The surface this binder covers is built mostly from the target's strands, with a greasy center and a charged rim. Ile74, Ala84, Val86 and Phe93 supply the grease, and Thr95 and Trp96 lie along one edge. Around them sit acidic residues (Asp54, Glu61, Glu82, Asp97) and basic ones (Lys72, Lys88, Lys94). The target is a beta-lactamase-inhibitor-like, PepSY-like domain-containing protein from Arsenicibacter rosenii.

Target sequence: MPQFLEQFIEEDEVNNSEVERLNQANTAMLPASIEHLPKETIKFISQKNILADDIYTADEELTIVFYNHGKKHIVDFYPNGEIAFVIKDGNNFKTWDLNEETFYDTLINNVE

The binder is a nanobody, numbered here sequentially along its chain. Its three CDR loops make nearly all the contacts.

Starting nanobody: EVQLVESGGGLVQPGGSLRLSCAASGFTVRTHFMSWVRQAPGKGLEWVSYIFGARGETNYADSVKGRFTISRDNSKNTLYLQMNSLRAEDTASYYCARFTSSPDGFNVWGQGTLVTVSS

In silico complex, binder last:
Amino acid sequence: MPQFLEQFIEEDEVNNSEVERLNQANTAMLPASIEHLPKETIKFISQKNILADDIYTADEELTIVFYNHGKKHIVDFYPNGEIAFVIKDGNNFKTWDLNEETFYDTLINNVE
Amino acid sequence: EVQLVESGGGLVQPGGSLRLSCAASGFTVRTHFMSWVRQAPGKGLEWVSYIFGARGETNYADSVKGRFTISRDNSKNTLYLQMNSLRAEDTASYYCARFTSSPDGFNVWGQGTLVTVSS
């Protein structure tokens, strides 16, 4: 039986699938101060009925990409504990340098 | 101390090429959204290009697309702008910048480097 079918539970399957994508991509060693925030990001956007467009690791960084209202949103988690958040709308962009203390408020206030 | 220092500007003929450099100190270029911005004499600021993210995603203003290339060398903590097929309207002071909307952050600009495209 394919691994995909074993994970097929309606609402929980979608959340489990996104969590599994995060786990497979999460090979970077994020510090304890922020290691929980990628999963919190998936939870946050799921509550808005948004699915991640891409979840990946490159050069030990973990990245979550999602679209909302036609705008590309990017959250990068770095091994040094820095977090970058970017919203792109064509050639217009806003960027934030985040940490554990500013992460939630910034996403709440800026993801419509 | 966070600093950006641009270099590589100068006088060049139309159709020529220049490569600008931006040496960063006090922070890591790889972990930040980095941009080139220019200001023509007597004009406002114009965003030129950015590079961001683990994959080095890039984008360009329509006015320079196909002629300019942004890149970075993370081992040297340096941002570059390769400018080809230069035109008179590319004459400007070029700044590298680290933009942020973070409440606790601040935008960082270099002093700029002047590019003059003239016969």

In the starting model, binder Phe33 and Phe52 cover the greasy center. Arg30 and Arg55 form salt bridges with target Glu61 and Asp54, Glu57 pairs with Lys72 and Lys88, and CDR3 runs along Thr95 to Asp97. Both structures and outcomes are computed, not measured, so every effect on binding below is a model's prediction.

## Variant 1: positions 32, 33, 52 and 101

This variant combines His32→Ser/Phe33→Tyr/Phe52→Tyr/Ser101→Leu. In the starting design, Phe33 packs against target Val86, Phe93 and Thr95, and Phe52 against Ile74, Asp76, Ala84 and Val86. Ser101 pairs backbone to backbone with Thr95 and rests on Trp96, while His32 makes only slight contact. Can the greasy center accept two tyrosine hydroxyls?

Result: The variant is a poorer predicted binder, so the starting design stays the best design so far. The model gives no reliable placement, so new contacts can't be read. The added hydroxyls may suit the greasy center poorly, but the four replacements can't be separated.

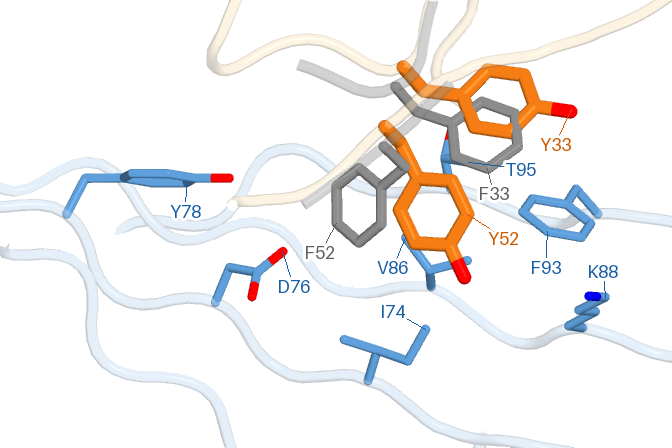
Binder Phe33→Tyr and Phe52→Tyr near target Ile74, Val86 and Phe93, with the old side chains gray, the new ones orange and the target blue. Dashes in these pictures mark polar contacts in a single prediction; the text goes by what most predictions agree on, which may be fewer bonds.

## Variant 2: position 31

The single replacement is Thr31→His, in CDR1. Thr31 packs on target Tyr78 and hydrogen-bonds to Glu82. What does a larger, aromatic side chain do here?

Result: Predicted affinity increases, and His31 is carried forward. It keeps both contacts, and neighboring His32 gains a hydrogen bond to Asp97, although some packing by Trp47, Phe52 and Ala54 is lost. A likely reason is that the histidine ring offers Tyr78 more surface than threonine does.

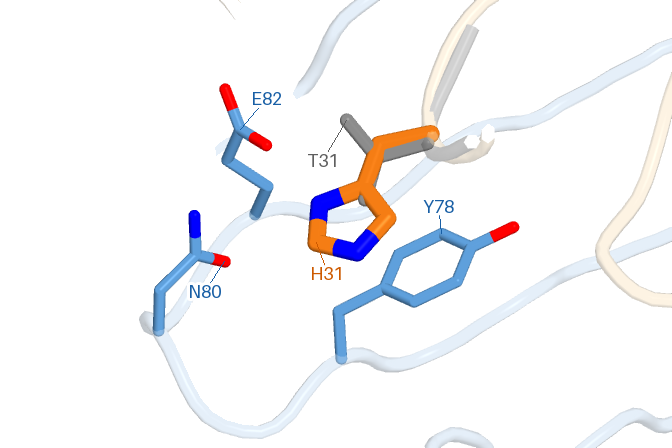
Binder Thr31→His beside target Tyr78, Asn80 and Glu82.

## Variant 3: positions 100 and 101

Here Thr100→Asn/Ser101→Asn changes the CDR3 tip. Thr100 hydrogen-bonds to the backbone of target Asp97. Ser101 packs on Trp96 and hydrogen-bonds with the backbone of Thr95. Do two longer, polar side chains fit along this edge?

Result: This is a better predicted binder, and both asparagines are kept. Asn100 retains its hydrogen bond and now packs on Asp97; Asn101 keeps its Thr95 and Trp96 contacts and adds Lys94. Arg98 also gains a salt bridge with Asp97, while Ser102 loses its hydrogen bond there. The extra reach of asparagine probably helps, though the pair can't be split.

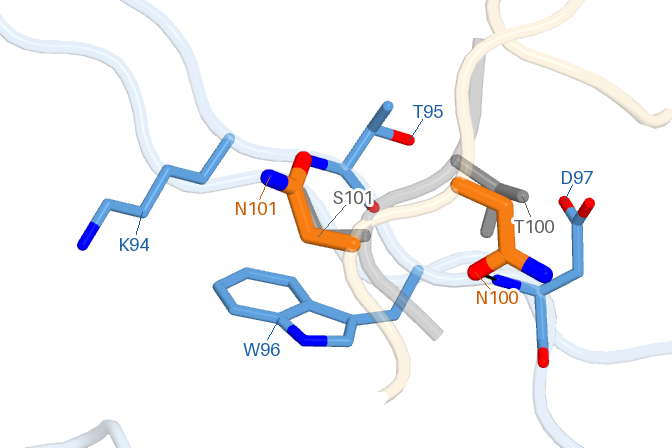
Binder Thr100→Asn and Ser101→Asn along target Lys94, Thr95, Trp96 and Asp97.

## Variant 4: positions 30 and 33

The replacements are Arg30→Asn/Phe33→Glu, both in CDR1. Arg30 forms salt bridges with target Glu60 and Glu61; Phe33 packs on Val86, Phe93 and Thr95. How much do this charge and this ring matter?

Result: Predicted affinity decreases by a large margin, and the best design so far is unchanged. Asn30 makes only slight contact with Tyr78, and Glu33 no longer packs on Val86. Losing a positive charge near two glutamates and placing a negative one against greasy residues are both plausible causes, and the model can't apportion them.

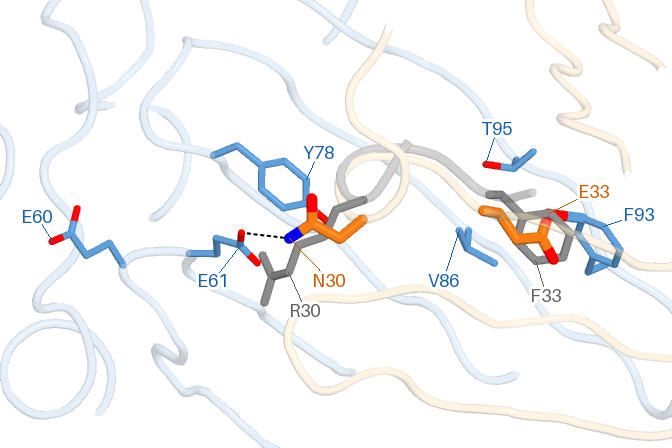
Binder Arg30→Asn and Phe33→Glu near target Glu60, Glu61, Val86 and Phe93.

## Variant 5: position 50

Tyr50→Gln is made alone, in CDR2. Tyr50 hydrogen-bonds to target Lys88 and packs on Lys88 and Phe93. Is the aromatic ring needed?

Result: Predicted affinity is about the same, and Tyr50 stays. Gln50 drops the Lys88 contacts but still packs on Phe93, which Phe52 and Asn59 now touch as well. Those neighboring contacts may compensate.

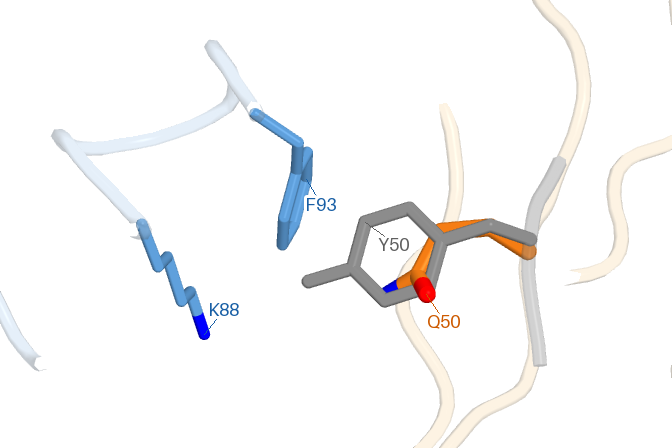
Binder Tyr50→Gln beside target Lys88 and Phe93.

## Variant 6: position 31 again

His31→Thr restores the starting residue, now alongside the two CDR3 asparagines. His31 packs on target Tyr78 and hydrogen-bonds to Glu82. Does the histidine still matter in this setting?

Result: The variant is a poorer predicted binder, so His31 remains. Thr31 makes the same two listed contacts, and Arg30 even gains a salt bridge with Asp59. However, His32 loses its hydrogen bonds to Glu82 and Asp97. The smaller surface of threonine against Tyr78 is again a reasonable explanation.

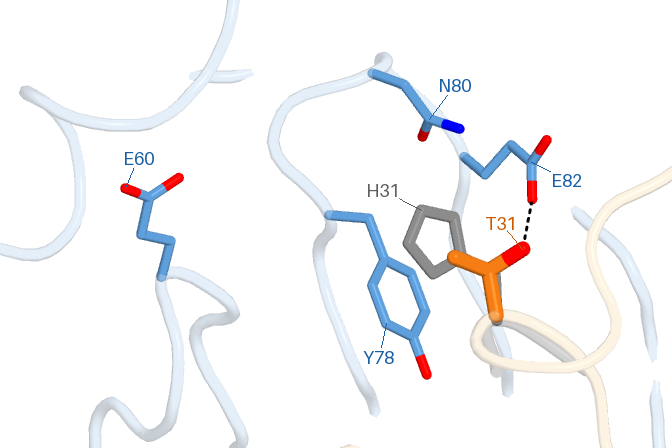
Binder His31→Thr near target Glu60, Tyr78, Asn80 and Glu82.

## Variant 7: position 101

Asn101→Glu puts a negative charge in CDR3. Asn101 packs on target Lys94 and Trp96 and hydrogen-bonds with the backbone of Thr95. Does an acid near Lys94 help?

Result: There is no clear change in predicted affinity, and Asn101 stays. Glu101 keeps the packing and the backbone pairing with Thr95 but loses one further hydrogen bond there. No salt bridge with Lys94 appears, which fits the flat outcome.

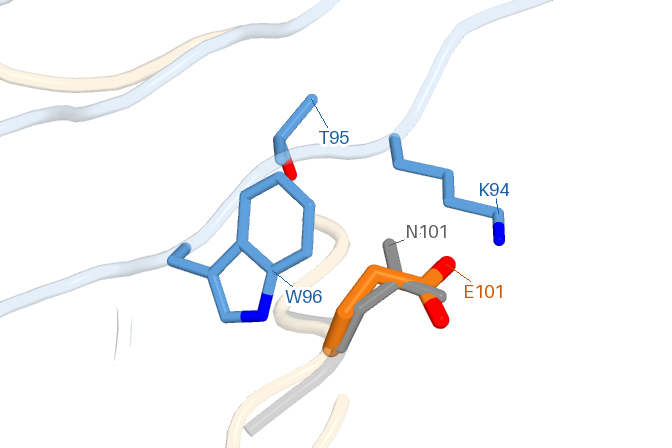
Binder Asn101→Glu beside target Lys94, Thr95 and Trp96.

## Variant 8: positions 52 and 99

The pair is Phe52→Trp/Phe99→Trp. Phe52 packs on target Ile74, Ala84 and Val86, and Phe99 on Phe93. Is there room for larger rings?

Result: It is a far poorer predicted binder, and both phenylalanines stay. Trp52 loses Ala84, Trp99 shifts from Phe93 to Thr95, and Arg55 loses its salt bridge with Asp54. The bulk of tryptophan may push neighboring contacts out of place, but either replacement could be responsible.

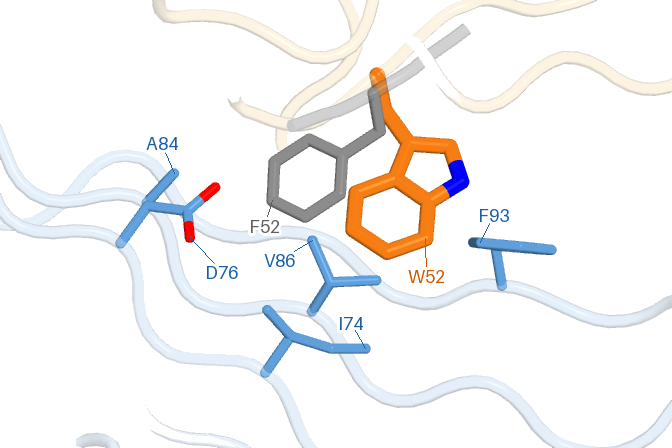
Binder Phe52→Trp over target Ile74, Asp76, Ala84, Val86 and Phe93.

## Variant 9: positions 31, 55, 101 and 102

This variant carries His31→Arg/Arg55→Ala/Asn101→Glu/Ser102→Asn. His31 contacts target Tyr78 and Glu82. Arg55 forms a salt bridge with Asp54 and packs on Tyr56. Asn101 touches Lys94, Thr95 and Trp96, while Ser102 sits at the margin. Can a new arginine at 31 offset the one removed at 55?

Result: Predicted affinity falls sharply, leaving the best design so far in place. The binding pose is too uncertain to show new contacts. Alanine can't form the salt bridge Arg55 made with Asp54, a likely cost, but the other replacements may contribute.

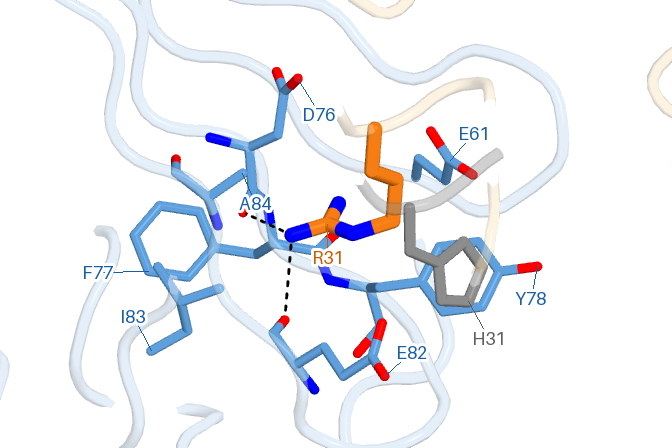
Binder His31→Arg near target Glu61, Tyr78 and Glu82.

## Variant 10: position 33

Phe33→Leu is tested alone. Phe33 packs on target Val86, Phe93 and Thr95 from CDR1. Can a smaller greasy side chain do the same job?

Result: Yes: this is a better predicted binder, and Leu33 joins the best design so far. It touches the same three residues, while Tyr50 loses its hydrogen bond to Lys88. Leucine stays greasy with less bulk, which may fit this spot better, though the contact list doesn't show why.

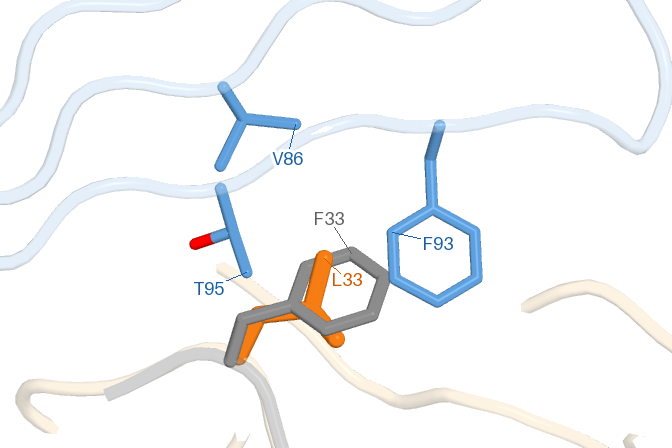
Binder Phe33→Leu against target Val86, Phe93 and Thr95.

## Variant 11: position 50

Tyr50→Trp enlarges the ring in CDR2. Tyr50 now packs on target Lys88 and Phe93, without a hydrogen bond. Does more aromatic surface add anything?

Result: Predicted affinity barely moves, and Tyr50 is retained. Trp50 packs on the same two residues. Phe52 gains contact with Asp76 while Asn59 loses its hydrogen bond to Asn91, so the contacts roughly balance.

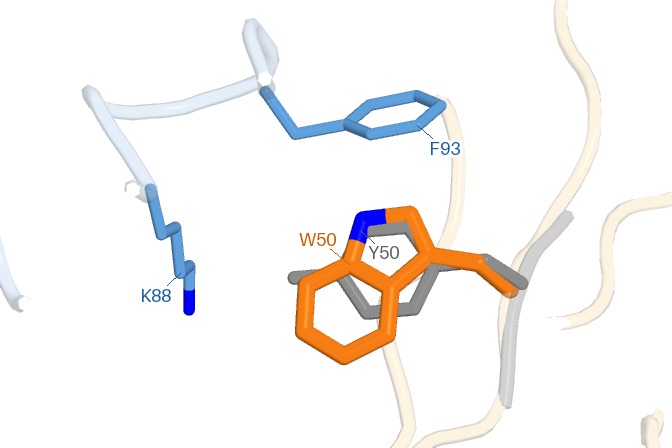
Binder Tyr50→Trp beside target Lys88 and Phe93.

## Variant 12: position 50, an acid

Tyr50→Asp replaces the ring with a short, negative side chain. Tyr50 packs on target Lys88 and Phe93. Could attraction to Lys88 make up for the lost ring?

Result: It is a poorer predicted binder, and Tyr50 stays. Asp50 makes only slight contact with Phe93 and none listed with Lys88, and Asn59 loses its bond to Asn91. A short, charged side chain is probably a poor partner for an aromatic ring.

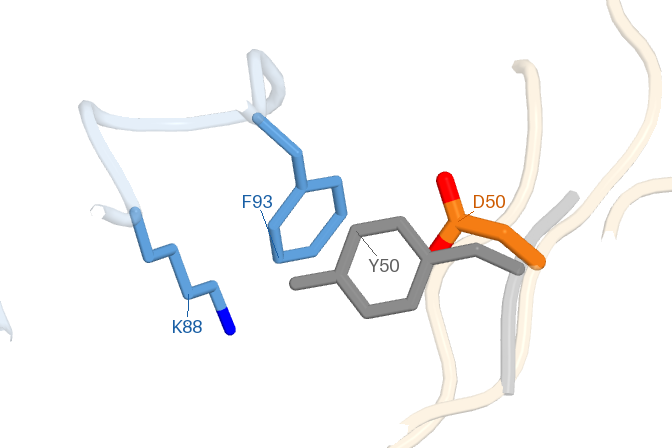
Binder Tyr50→Asp beside target Lys88 and Phe93.

## Variant 13: position 101, a shorter acid

Asn101→Asp keeps the size and adds a charge. Asn101 packs on target Lys94 and Trp96 and hydrogen-bonds with the backbone of Thr95, and its own backbone bonds to Trp96. Does the charge matter at this length?

Result: Predicted affinity holds steady, so Asn101 remains. Asp101 keeps everything except the backbone bond to Trp96. Its similar size probably explains the similar contacts.

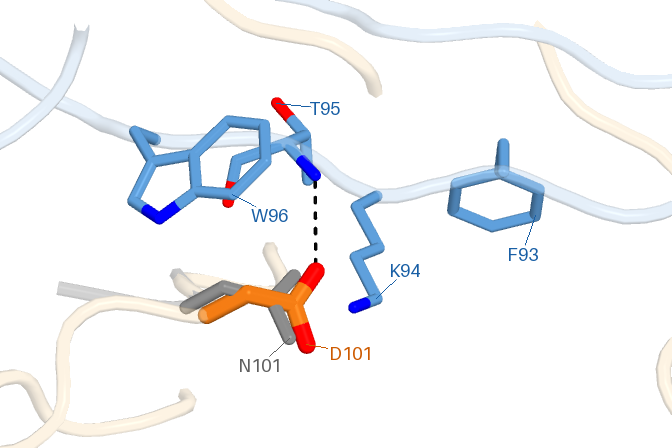
Binder Asn101→Asp near target Phe93, Lys94, Thr95 and Trp96.

## Variant 14: positions 32, 52, 54 and 55

The set is His32→Arg/Phe52→Ile/Ala54→Tyr/Arg55→Met. His32 hydrogen-bonds to target Glu82 and Asp97, Phe52 packs on Ile74 and Val86, Ala54 on Glu61, and Arg55 pairs with Asp54 and packs on Tyr56. Is a stronger charge at 32 worth these exchanges?

Result: The variant is a far poorer predicted binder, and nothing is carried forward. Arg32 does form salt bridges with Glu82 and Asp97. But Ile52 loses Val86, Tyr54 moves to Ala58, and Met55 only grazes Tyr56. Uncharged methionine can't replace the Asp54 salt bridge, a probable part of the loss.

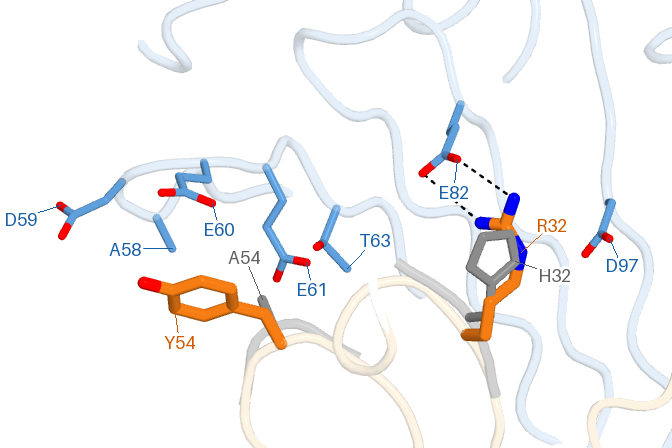
Binder His32→Arg and Ala54→Tyr near target Ala58, Glu61, Glu82 and Asp97.

## Variant 15: positions 50, 52, 53 and 101

These replacements are Tyr50→Glu/Phe52→Ser/Gly53→Tyr/Asn101→Leu. Tyr50 packs on target Lys88 and Phe93, Phe52 on Ile74 and Val86, and Asn101 on Lys94 and Trp96 with hydrogen bonds along the Thr95 edge. Gly53 just reaches Asp76. Can Tyr53 replace the grease given up at 52?

Result: Predicted affinity decreases greatly, and the best design so far stands. No dependable pose emerges, so the new contacts are unknown. Small, polar serine probably covers the greasy center poorly, but the combination hides each share.

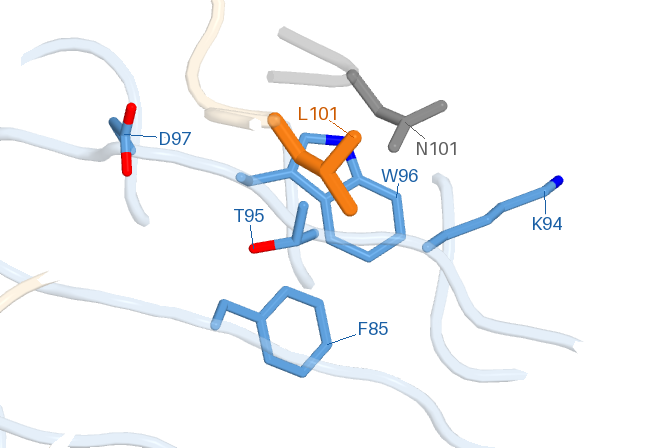
Binder Asn101→Leu, laid onto the earlier design's pose, near target Lys94, Thr95 and Trp96.

## Variant 16: positions 32, 33, 50 and 59

The variant has His32→Gln/Leu33→Tyr/Tyr50→Phe/Asn59→Leu. His32 bonds to target Glu82 and Asp97, Leu33 packs on Val86, Phe93 and Thr95, Tyr50 on Lys88 and Phe93, and Asn59 hydrogen-bonds to Asn91. What follows from this trade of polar and greasy groups?

Result: This is a much poorer predicted binder, and the four original residues stay. Its pose is also unreliable. Leucine at 59 can't make the side-chain hydrogen bond to Asn91, one possible cost among four.

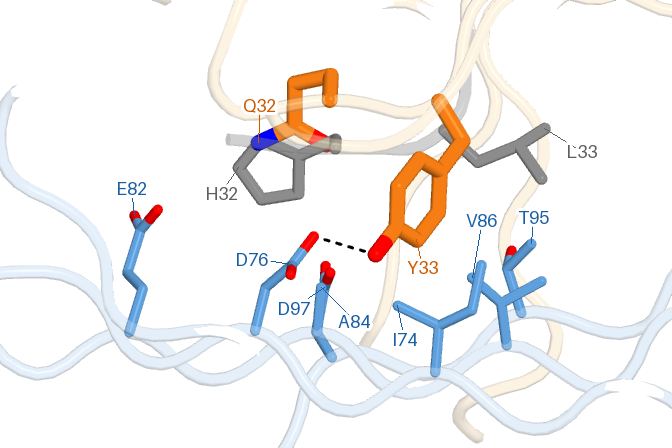
Binder His32→Gln and Leu33→Tyr near target Glu82, Val86, Thr95 and Asp97.

## Variant 17: positions 52, 53, 59 and 101

This one joins Phe52→Leu/Gly53→Val/Asn59→Gln/Asn101→Ser. Phe52 packs on target Ile74 and Val86, Gly53 barely meets Asp76, Asn59 hydrogen-bonds to Asn91, and Asn101 lines Lys94 to Trp96. Can the grease be shared between 52 and 53?

Result: Predicted affinity increases, and all four replacements are carried forward. Leu52 packs on Ile74 and Lys88, while Val53 covers Ile74, Asp76 and Val86. Gln59 bonds to Lys88 and Asn91, and Ser101 keeps its main contacts. Added greasy surface at 53 and longer reach at 59 are plausible reasons, but neither is isolated.

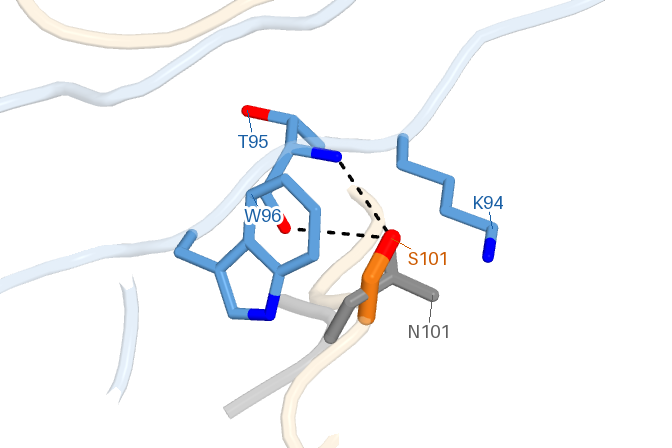
Binder Asn101→Ser beside target Lys94, Thr95 and Trp96.

## The overall best design

The design from variant 17 is the overall best, and a far better predicted binder than the start.

Final nanobody: EVQLVESGGGLVQPGGSLRLSCAASGFTVRHHLMSWVRQAPGKGLEWVSYILVARGETQYADSVKGRFTISRDNSKNTLYLQMNSLRAEDTASYYCARFNSSPDGFNVWGQGTLVTVSS

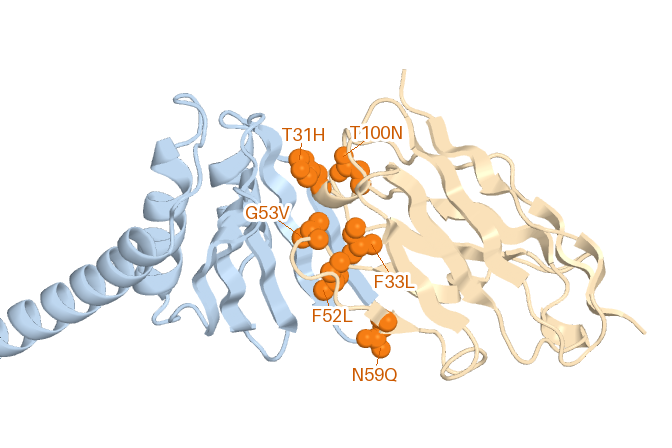
The whole final complex, with the target pale blue, the binder pale orange and the side chains that differ from the start as orange spheres.

## What this target wants from a binder

The predictions favor a compact greasy center inside a polar, charged rim. At 33, leucine is preferred to phenylalanine; tyrosine and glutamate appear only in losing combinations. At 52 and 53, leucine with valine does well as part of a set, while tyrosine, tryptophan, isoleucine and serine at 52 all occur in sets that lose.

Position 50 should keep packing on target Phe93. Tyrosine, glutamine and tryptophan are about equal there, but aspartate is worse.

On the rim, His31 is favored over threonine in both directions tested. Keeping His32, Arg30 and Arg55 is prudent, since each is replaced only in losing sets: the arginines answer target Glu61 and Asp54, and His32 reaches Asp97. At 59, a polar side chain that reaches Asn91 looks suitable.

Position 101 is forgiving: asparagine, aspartate and glutamate score alike in the predictions, and serine sits in the best design. Leucine there appears only in losing sets. Above all, avoid acids against the greasy center, oversized rings at 52 and 99, and the loss of the arginine at 55, remembering that most of these warnings come from replacements made together.